The target is a histidine phosphatase family protein from Beggiatoa.

Target sequence: MQTTQIFLTRHGETQWNVERRMQGHSDSPLTTMGIAQANALANYLKGYPFSALYSSDLSRAYQTAQAIAATTSLEILTDLRLRERNLGIFQGLTTQELIEKFPQALQNYQNNSDFVVPSGESTRQFFNRCVVCMNEIARQHLGGKVLIVAHGGVLNQFFRYVLNIPLESPRKFSIFNTSLNVFSYQNENWILDSWGNLEHLRSLNALDEL

Starting minibinder sequence: QPVITIRADSEFFRRLQRRLREAGSDEERARAAAAAARERRRDGDDSSLYILLARFFADEDELRRLLRA

Computed backbone of the complex, before any changes:
């Protein structure tokens, strides 16, 4: 039976990552560091035999994918189901602003996977579309290696899916911008091959010395 | 954040995956992940993923207790 390998990464650092503002479906530009992260990842992946490159259509992910497309000659296939969670009325706000403005909605967001953020989506809706998307992509590319550029929430939901972590369990770790994570799909089942690879950022540090 | 690598022991991973799916509580999930971490340590393998996983289900005091067993 053929296997699909999925290489899943988070977009480069954005201005709102630095400011600790919720982004969701709103965008902010990649920082200078975010661009450097994207280029370092692209150089690290140079020569990998990817059969496809997918990206969220949100500009922070798409711009990160463009750096990789430039070194691999792959076309970028966008899929809206790879977008970050729609955070509705929370978008653009810091945690402190959320505490002041929407304390009850924030508590529900944190503690209820079925709570729909006004103008947004629930954690369960987000989880379900991420899983459907990942399964469909994997089935379309049996025997191949596929690169996917998405968002921290997408990586979190898919990690939980593969490891059978309930949606209600609290998140305990951060997902670094451009971390490279590998999953294998075979016979309708997933395994995690590797998680949290940051090797390409060591090369970025070496460039800073020049 | 450290690099966490799961290397191919597909049978070991699938056994843990099944135990997590079948568990009825976070307490059971914490025990399963901690037991996996202890098994990896006894075998001289990297246990970092399983410790990370156990942190989804247990606070630090409970995790410390489970990893000593």
């Amino acid at each position: 039976m053929q296997t699909t390998q999925i290489f899943l990464t988070r977009h480069g650092e954005t201005q709102w990552n630095v400011e600790r503002r919720m982004q969701g479906h709103s965008d902010s530009p990649l920082t200078t560091m975010g661009i450097a992260q994207a280029n370092a990842l692209a150089n690290y992946l140079k020569g990998y035999p990817f059969s496809a490159l997918y990206s969220s259509d949100l500009s922070r992910a798409y711009q990160t994918a463009q750096a990789i497309a430039a070194t691999t000659s792959l076309e970028i296939l966008t899929d809206l189901r790879l977008r970050e969670r729609n955070l509705g009325i929370f978008q653009g706000l810091t945690t402190q602003e959320l505490i002041e403005k929407f304390p009850q909605a924030l508590q529900n967001y944190q503690n209820n996977s079925d709570f729909v953020v006004p103008s947004g989506e629930s954690t369960r809706q987000f989880f379900n579309r991420c899983v459907v998307c990942m399964n469909e992509i994997a089935r379309q590319h049996l025997g191949g290696k596929v690169l996917i550029v998405a968002h921290g929430g997408v990586l979190n939901q898919f990690f939980r899916y593969v490891l059978n972590i309930p949606l209600e369990s609290p998140r305990k770790f951060s997902i670094f911008n451009t971390s490279l994570n590998v999953f294998s799909y075979q016979n309708e089942n997933w395994i995690l091959d590797s998680w949290g690879n940051l090797e390409h950022l060591r090369s970025l540090n070496a460039l800073d010395e020049l | 954040q450290p690099v966490i690598t799961i290397r191919a022991d597909s049978e070991f991973f699938r056994r843990l995956q099944r135990r997590l799916r079948e568990a009825g509580s976070d307490e059971e999930r914490a025990r399963a992940a901690a037991a996996a971490a202890r098994e990896r340590r006894r075998d001289g393998d990297d246990s970092s993923l399983y410790i990370l996983l156990a942190r989804f289900f247990a606070d630090e005091d409970e995790l410390r207790r489970l990893l000593r067993a």

All structures and binding outcomes here are computed predictions, not measurements.

## Mutant 1: Leu20Lys/Leu49Tyr/Phe56Met

Q: Binder Leu20 grazes target Leu163 and Asn164, Leu49 rests on target Phe159 and Leu192, and Phe56 meets target Phe159, Arg160, Ile165 and Phe173. What does Leu20Lys/Leu49Tyr/Phe56Met do?

A: Computed binding falls far below that of the starting design, which remains the current lead. The mutant cannot be placed reliably on the target. Adding polar groups and removing a ring may both suit this greasy surface poorly.

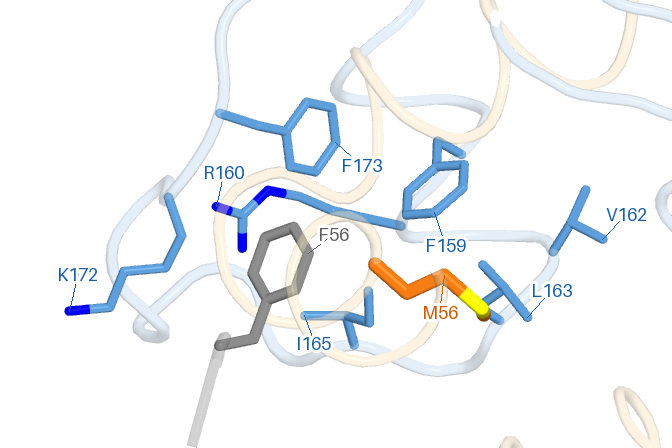
Phe56Met overlaid on the earlier complex near target Phe159 and Phe173, with the old side chain gray, the new one orange and target residues blue. Throughout, dashed lines are the polar contacts of just the one model drawn; only those that persist from model to model count as bonds in the text.

## Mutant 2: Gln17Leu/Leu53Ser

Q: Binder Gln17, in helix 1, hydrogen-bonds to the target backbone at Val162 and Trp190, while Leu53, in helix 3, touches target Ile165. How does Gln17Leu/Leu53Ser fare?

A: It is expected to be a much weaker binder, with no dependable binding mode. Leucine cannot make glutamine's side-chain hydrogen bonds, and serine offers little hydrophobic surface, so either could be responsible.

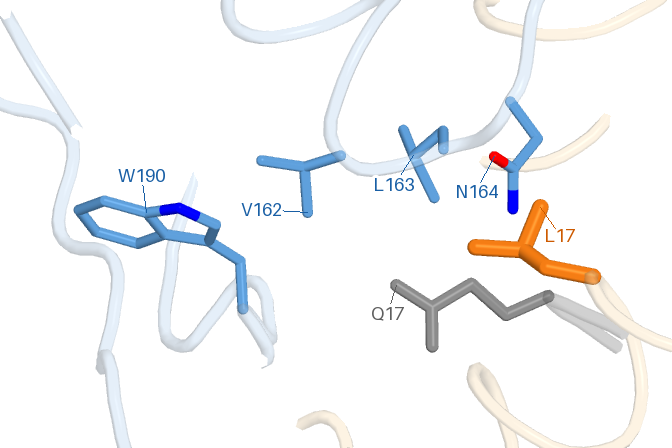
Gln17Leu overlaid on the earlier complex beside target Val162, Asn164 and Trp190.

## Mutant 3: Phe56Leu/Phe57Ile

Q: Binder Phe56 contacts target Phe159 and Phe173, and its neighbor Phe57 covers target Ile165, Pro166 and Ser169. What happens with Phe56Leu/Phe57Ile?

A: Computed binding goes down, and the binder's position becomes uncertain. Both replacements are hydrophobic, which suggests that ring size or shape matters in at least one spot.

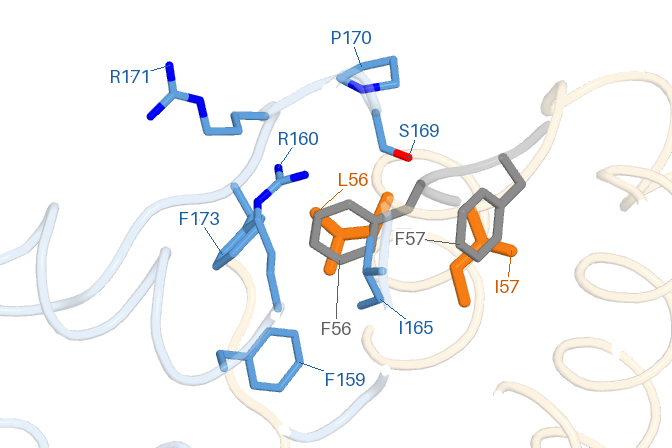
Phe56Leu/Phe57Ile with target Phe159, Ile165, Ser169 and Phe173.

## Mutant 4: Arg29Lys/Leu49Phe

Q: Binder Arg29, in helix 2, leans on target Pro166, and Leu49, in helix 3, on target Phe159 and Leu192. What comes of Arg29Lys/Leu49Phe?

A: Computed binding goes up sharply, making this the current lead. The binder shifts: Lys29 hydrogen-bonds to the backbone of target Asn164, and Phe49 sits against target Phe159. Binder Gln17 gains a hydrogen bond to the target's Leu192 backbone, while binder Phe13 loses some packing. Ring-to-ring contact and the new bonds may both help, but neither replacement is tested alone.

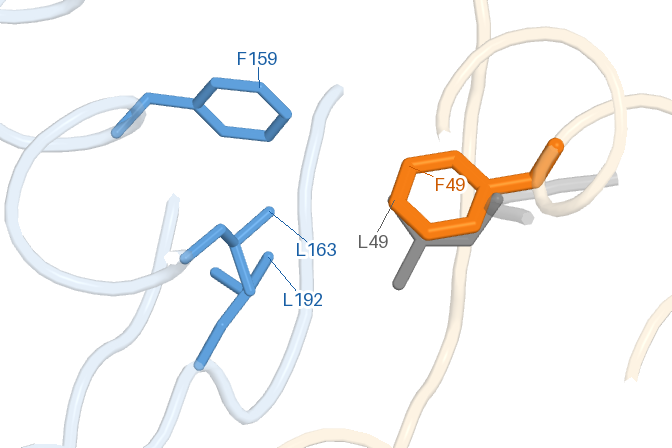
Leu49Phe with target Phe159, Leu163 and Leu192.

## Mutant 5: Ala8Asp/Leu63Val

Q: Binder Ala8, in the opening loop, touches target Asp193 and shares a backbone hydrogen bond with it. Leu63, in helix 4, has no lasting target contact. What does Ala8Asp/Leu63Val change?

A: The mutant is expected to be a far weaker binder. Asp8 puts a negative charge near target Asp193, and the binder moves, losing its Lys29 hydrogen bond. Repulsion is the likely cause.

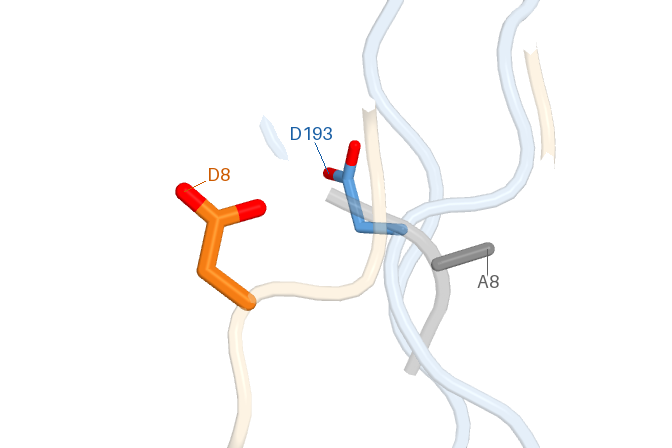
Ala8Asp beside target Asp193, with the earlier binder overlaid on the new complex.

## Mutant 6: Gln1Met/Phe13Met/Ala23Pro

Q: Binder Gln1 contacts target Phe173, Phe13 rests on target Leu192, and Ala23 brushes target Asn164. How does Gln1Met/Phe13Met/Ala23Pro compare?

A: Computed binding goes down. Met1 lies along target Arg171, Lys172 and Phe173, but Met13 and Pro23 make no consistent contact, and binder Lys29 lets go of target Asn164. Those losses probably outweigh the added packing.

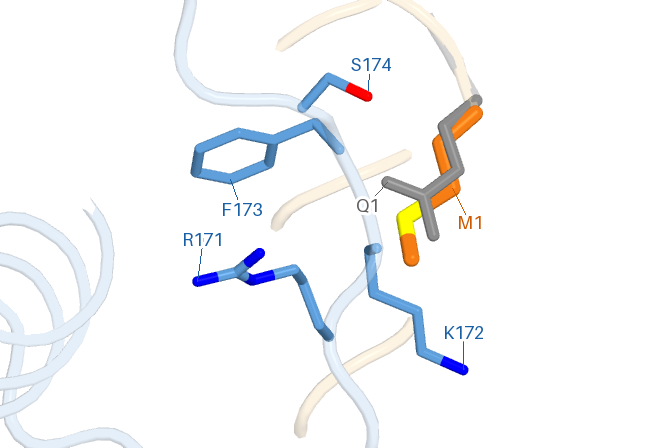
Gln1Met with target Arg171, Lys172 and Phe173.

## Mutant 7: Ile4Val/Arg21Tyr

Q: Binder Ile4 lies against target Phe173 and Trp195, while Arg21 skims target Asn164 and the strand around Trp190. What follows from Ile4Val/Arg21Tyr?

A: Computed binding drops steeply, and no convincing complex emerges. Valine trims just one carbon, so a poorly fitting tyrosine is a plausible but unproven cause.

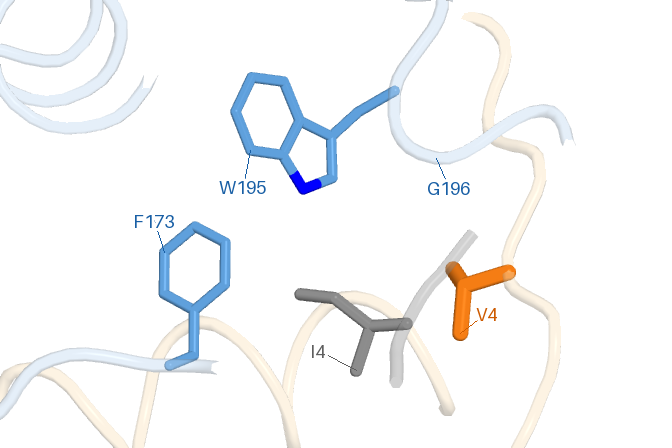
Ile4Val with target Phe173, Trp195 and Gly196.

## Mutant 8: Gln17Glu/Leu20Ile/Lys29Gln

Q: Binder Gln17 hydrogen-bonds to the target's Leu192 backbone, while binder Lys29 and the Leu20 backbone bond to target Asn164. What about Gln17Glu/Leu20Ile/Lys29Gln?

A: A much weaker binder is expected, with no reliable placement. One possible reason is that charged glutamate cannot donate a hydrogen bond as glutamine does.

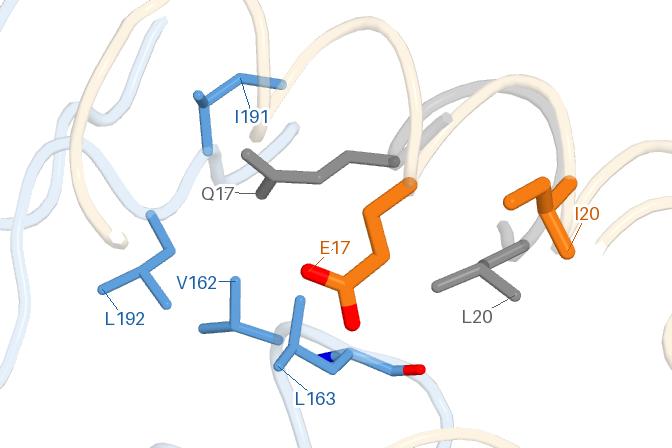
Gln17Glu/Leu20Ile overlaid on the earlier complex near target Leu163, Ile191 and Leu192.

## Mutant 9: Ala8Gly/Lys29Tyr

Q: Binder Ala8 and Lys29 hold the target backbone at Asp193 and Asn164, respectively. Where does Ala8Gly/Lys29Tyr take the design?

A: Computed binding declines. Gly8 loses hold of the target, Tyr29 bonds to the backbone of target Leu163 instead, and binder Phe56 loses its backbone bond to target Ser169. Glycine's flexibility may loosen the loop.

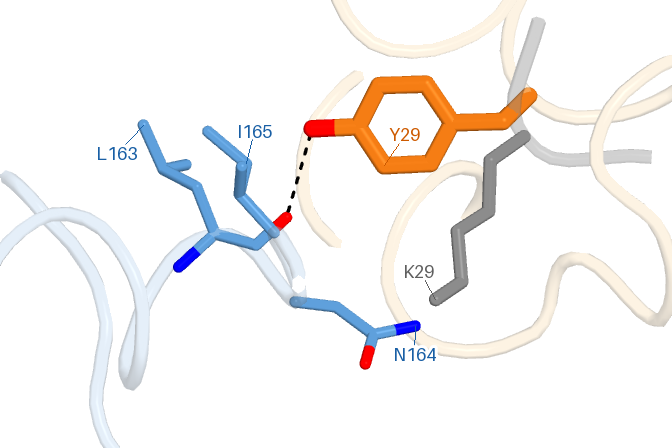
Lys29Tyr with target Leu163, Asn164 and Ile165.

## Mutant 10: Gln1His/Asp26Ser

Q: Binder Gln1 touches target Phe173, and Asp26, in helix 2, only just reaches target Pro166. What is the effect of Gln1His/Asp26Ser?

A: It is expected to be a far weaker binder, and its placement is unresolved. These modest contacts do not explain so large a drop.

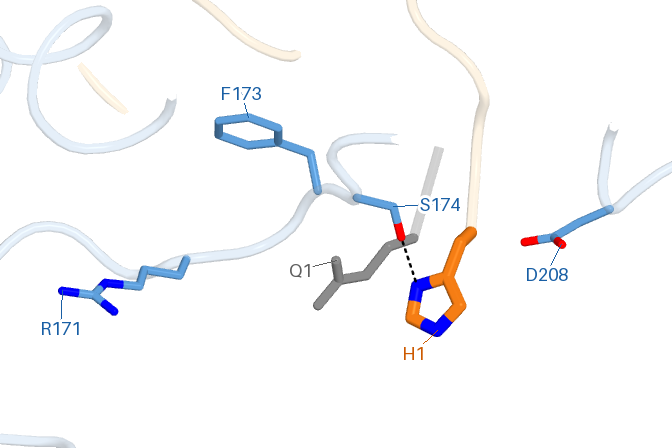
Gln1His with target Arg171, Phe173, Ser174 and Asp208.

## Mutant 11: Ile4Val/Gln17Met

Q: Binder Ile4 meets target Phe173 and Trp195. Binder Gln17 nestles among target Leu163, Ile191 and Leu192, bonding to the Leu192 backbone. How does Ile4Val/Gln17Met do?

A: Computed binding goes down a long way. Val4 only brushes target Trp195 and Gly196, and Met17 keeps just the contact with target Leu163. Losing glutamine's hydrogen bond probably matters, consistent with the earlier mutants at this position.

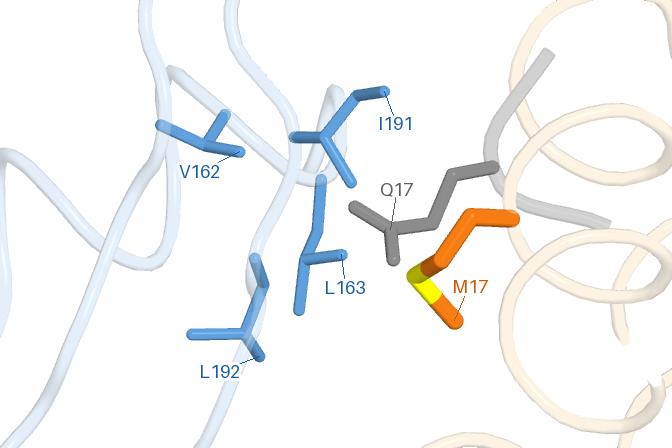
Gln17Met with target Leu163, Ile191 and Leu192.

## Mutant 12: Thr5His/Phe56Val

Q: Binder Thr5 hydrogen-bonds to the backbone of target Gly196, and Phe56 spans target Ile165, Ser169, Lys172 and Phe173. What does Thr5His/Phe56Val bring?

A: Computed binding plunges, leaving no trustworthy arrangement. Valine is probably too small to fill the ring's space, though His5 may contribute.

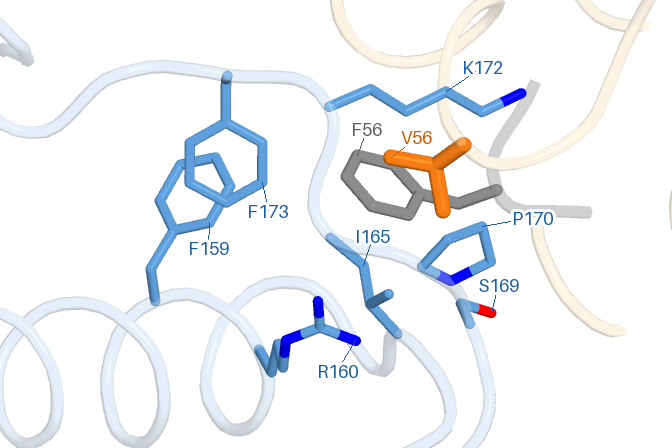
Phe56Val with target Ile165, Ser169, Lys172 and Phe173.

## Mutant 13: Ile4Val/Ile51Val/Leu52Phe

Q: Binder Ile4 contacts target Phe173 and Trp195. In helix 3, Ile51 has no regular target partner, and Leu52 touches target Lys172 and Phe173. What results from Ile4Val/Ile51Val/Leu52Phe?

A: This mutant is expected to be a stronger binder and becomes the current lead. Phe52 reaches both Phe159 and Phe173 on the target, whereas Val4 makes only glancing contact and Val51 none that lasts. The larger aromatic cluster is the likeliest explanation, although Leu52Phe is not tested alone.

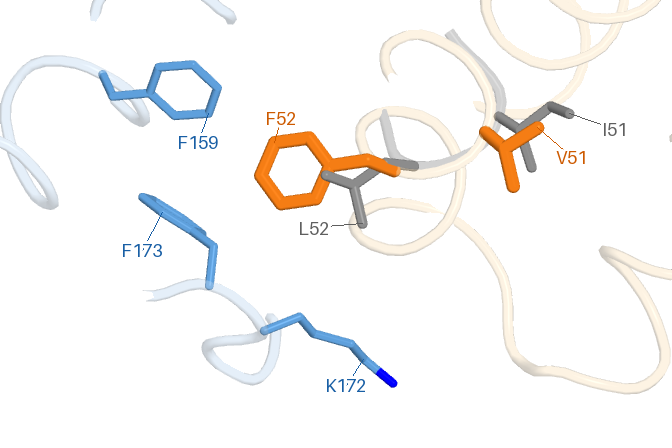
Ile51Val/Leu52Phe with target Phe159, Lys172 and Phe173.

## Mutant 14: Gln1Glu/Thr5Arg/Ile6Phe

Q: Binder Gln1 now has no stable contact, Thr5 rests on target Gly196, and Ile6 pairs backbones with target Trp195. How does Gln1Glu/Thr5Arg/Ile6Phe turn out?

A: Computed binding goes down heavily. Glu1 grazes target Ser174, Arg5 meets target Leu198, and Phe6 keeps the backbone bond. Binder Phe49 loses target Phe159, which may explain part of the drop.

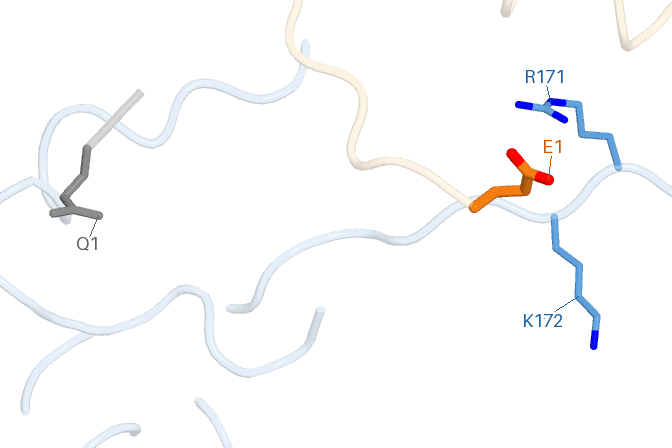
Gln1Glu near target Arg171 and Lys172, with the earlier binder overlaid on the new complex.

## Mutant 15: Ile6Phe/Asp26Leu/Ala35Glu

Q: Binder Ile6 bonds through its backbone to target Trp195, Asp26 skims target Pro166, and Ala35 has no persistent contact. What does Ile6Phe/Asp26Leu/Ala35Glu do?

A: Computed binding is about unchanged, so the current lead stays. Phe6 keeps the bond and adds contact with target Leu192, and Leu26 settles on target Pro166. However, binder Arg14 loses a salt bridge to target Asp193, and Leu20 its bond to target Asn164. Gains and losses seem to cancel.

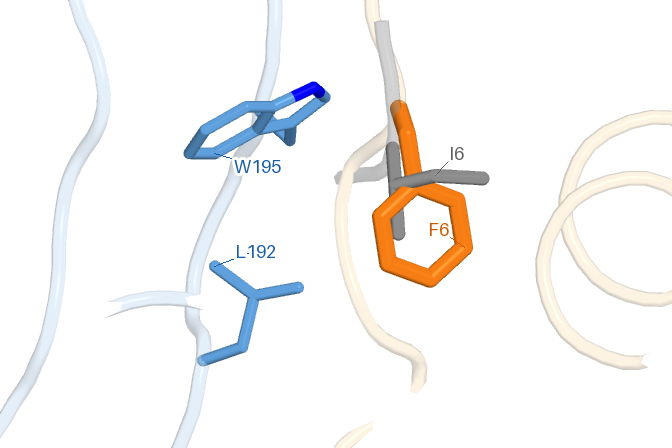
Ile6Phe with target Leu192 and Trp195.

## Mutant 16: Leu20Phe/Arg21Tyr/Asp26Glu

Q: The binder's Leu20 backbone bonds to target Asn164, while Arg21 lightly touches the target strand around Trp190, and Asp26 grazes target Pro166. What happens with Leu20Phe/Arg21Tyr/Asp26Glu?

A: It is expected to be a much weaker binder, without a well-defined complex. Adjacent rings may crowd helix 1 against the target, echoing the earlier Arg21Tyr mutant.

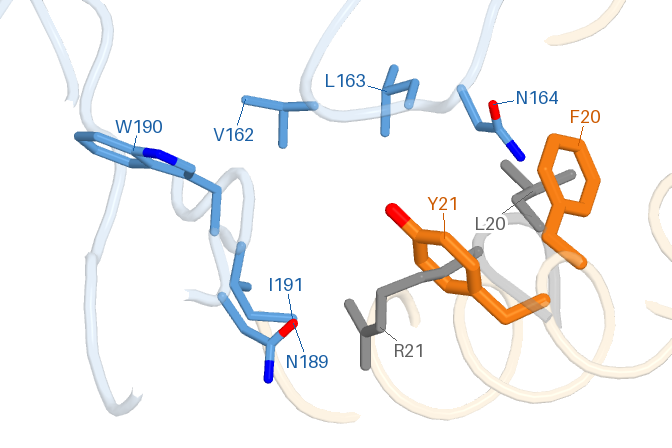
Leu20Phe/Arg21Tyr overlaid on the earlier complex near target Asn164, Asn189 and Trp190.

## Mutant 17: Gln1Phe/Pro2Ile/Gln17Val

Q: Binder Gln1 and Pro2 lack steady partners, while Gln17 bonds to the target's Leu192 backbone. How does Gln1Phe/Pro2Ile/Gln17Val fare?

A: Computed binding goes down sharply, and the binder finds no clear position. Valine's inability to supply the side-chain hydrogen bond is a likely factor.

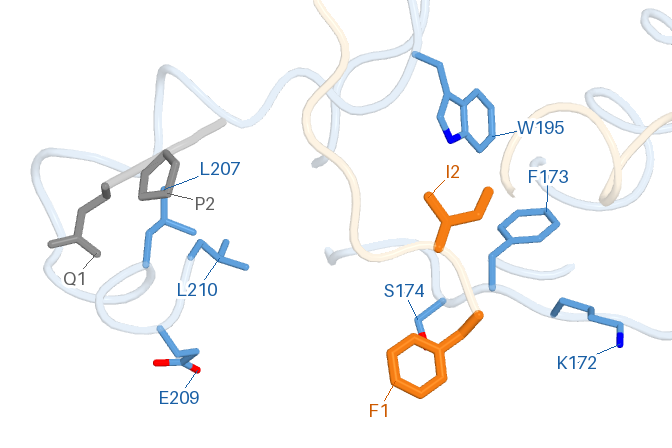
Gln1Phe/Pro2Ile overlaid on the earlier complex near target Phe173, Trp195 and Leu207.

## What the predictions favor

The best design is mutant 13, which carries Ile4Val/Arg29Lys/Leu49Phe/Ile51Val/Leu52Phe and is expected to be a far stronger binder than the starting design.

Final sequence: QPVVTIRADSEFFRRLQRRLREAGSDEEKARAAAAAARERRRDGDDSSFYVFLARFFADEDELRRLLRA

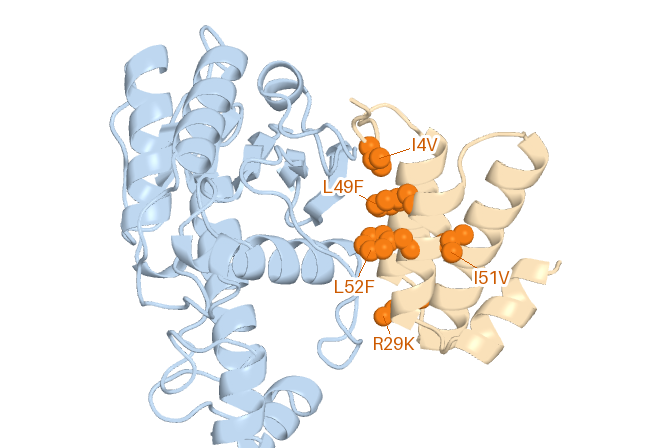
The final complex, with the target pale blue, the binder pale orange and the replaced side chains as orange spheres.

The predictions favor an aromatic face on binder helix 3. Phenylalanines at 49, 52 and 56 gather around target Phe159 and Phe173, while binder Leu53 covers target Leu163 and binder Phe57 covers target Ile165 and Pro166.

They also favor hydrogen bonds to the target's backbone, from glutamine at binder position 17 to target Leu192 and from lysine at 29 to target Asn164. The binder's backbone at Ile6 and Ala8 pairs with target Trp195 and Asp193, with binder Phe13 on target Leu192 and binder Arg14 forming a salt bridge to target Asp193.

The changes to avoid are replacing binder Gln17, removing the ring at 56, placing aspartate or glycine at 8, and putting tyrosine at 21. Each was tried only alongside other replacements, so these are patterns in predicted binding rather than isolated effects.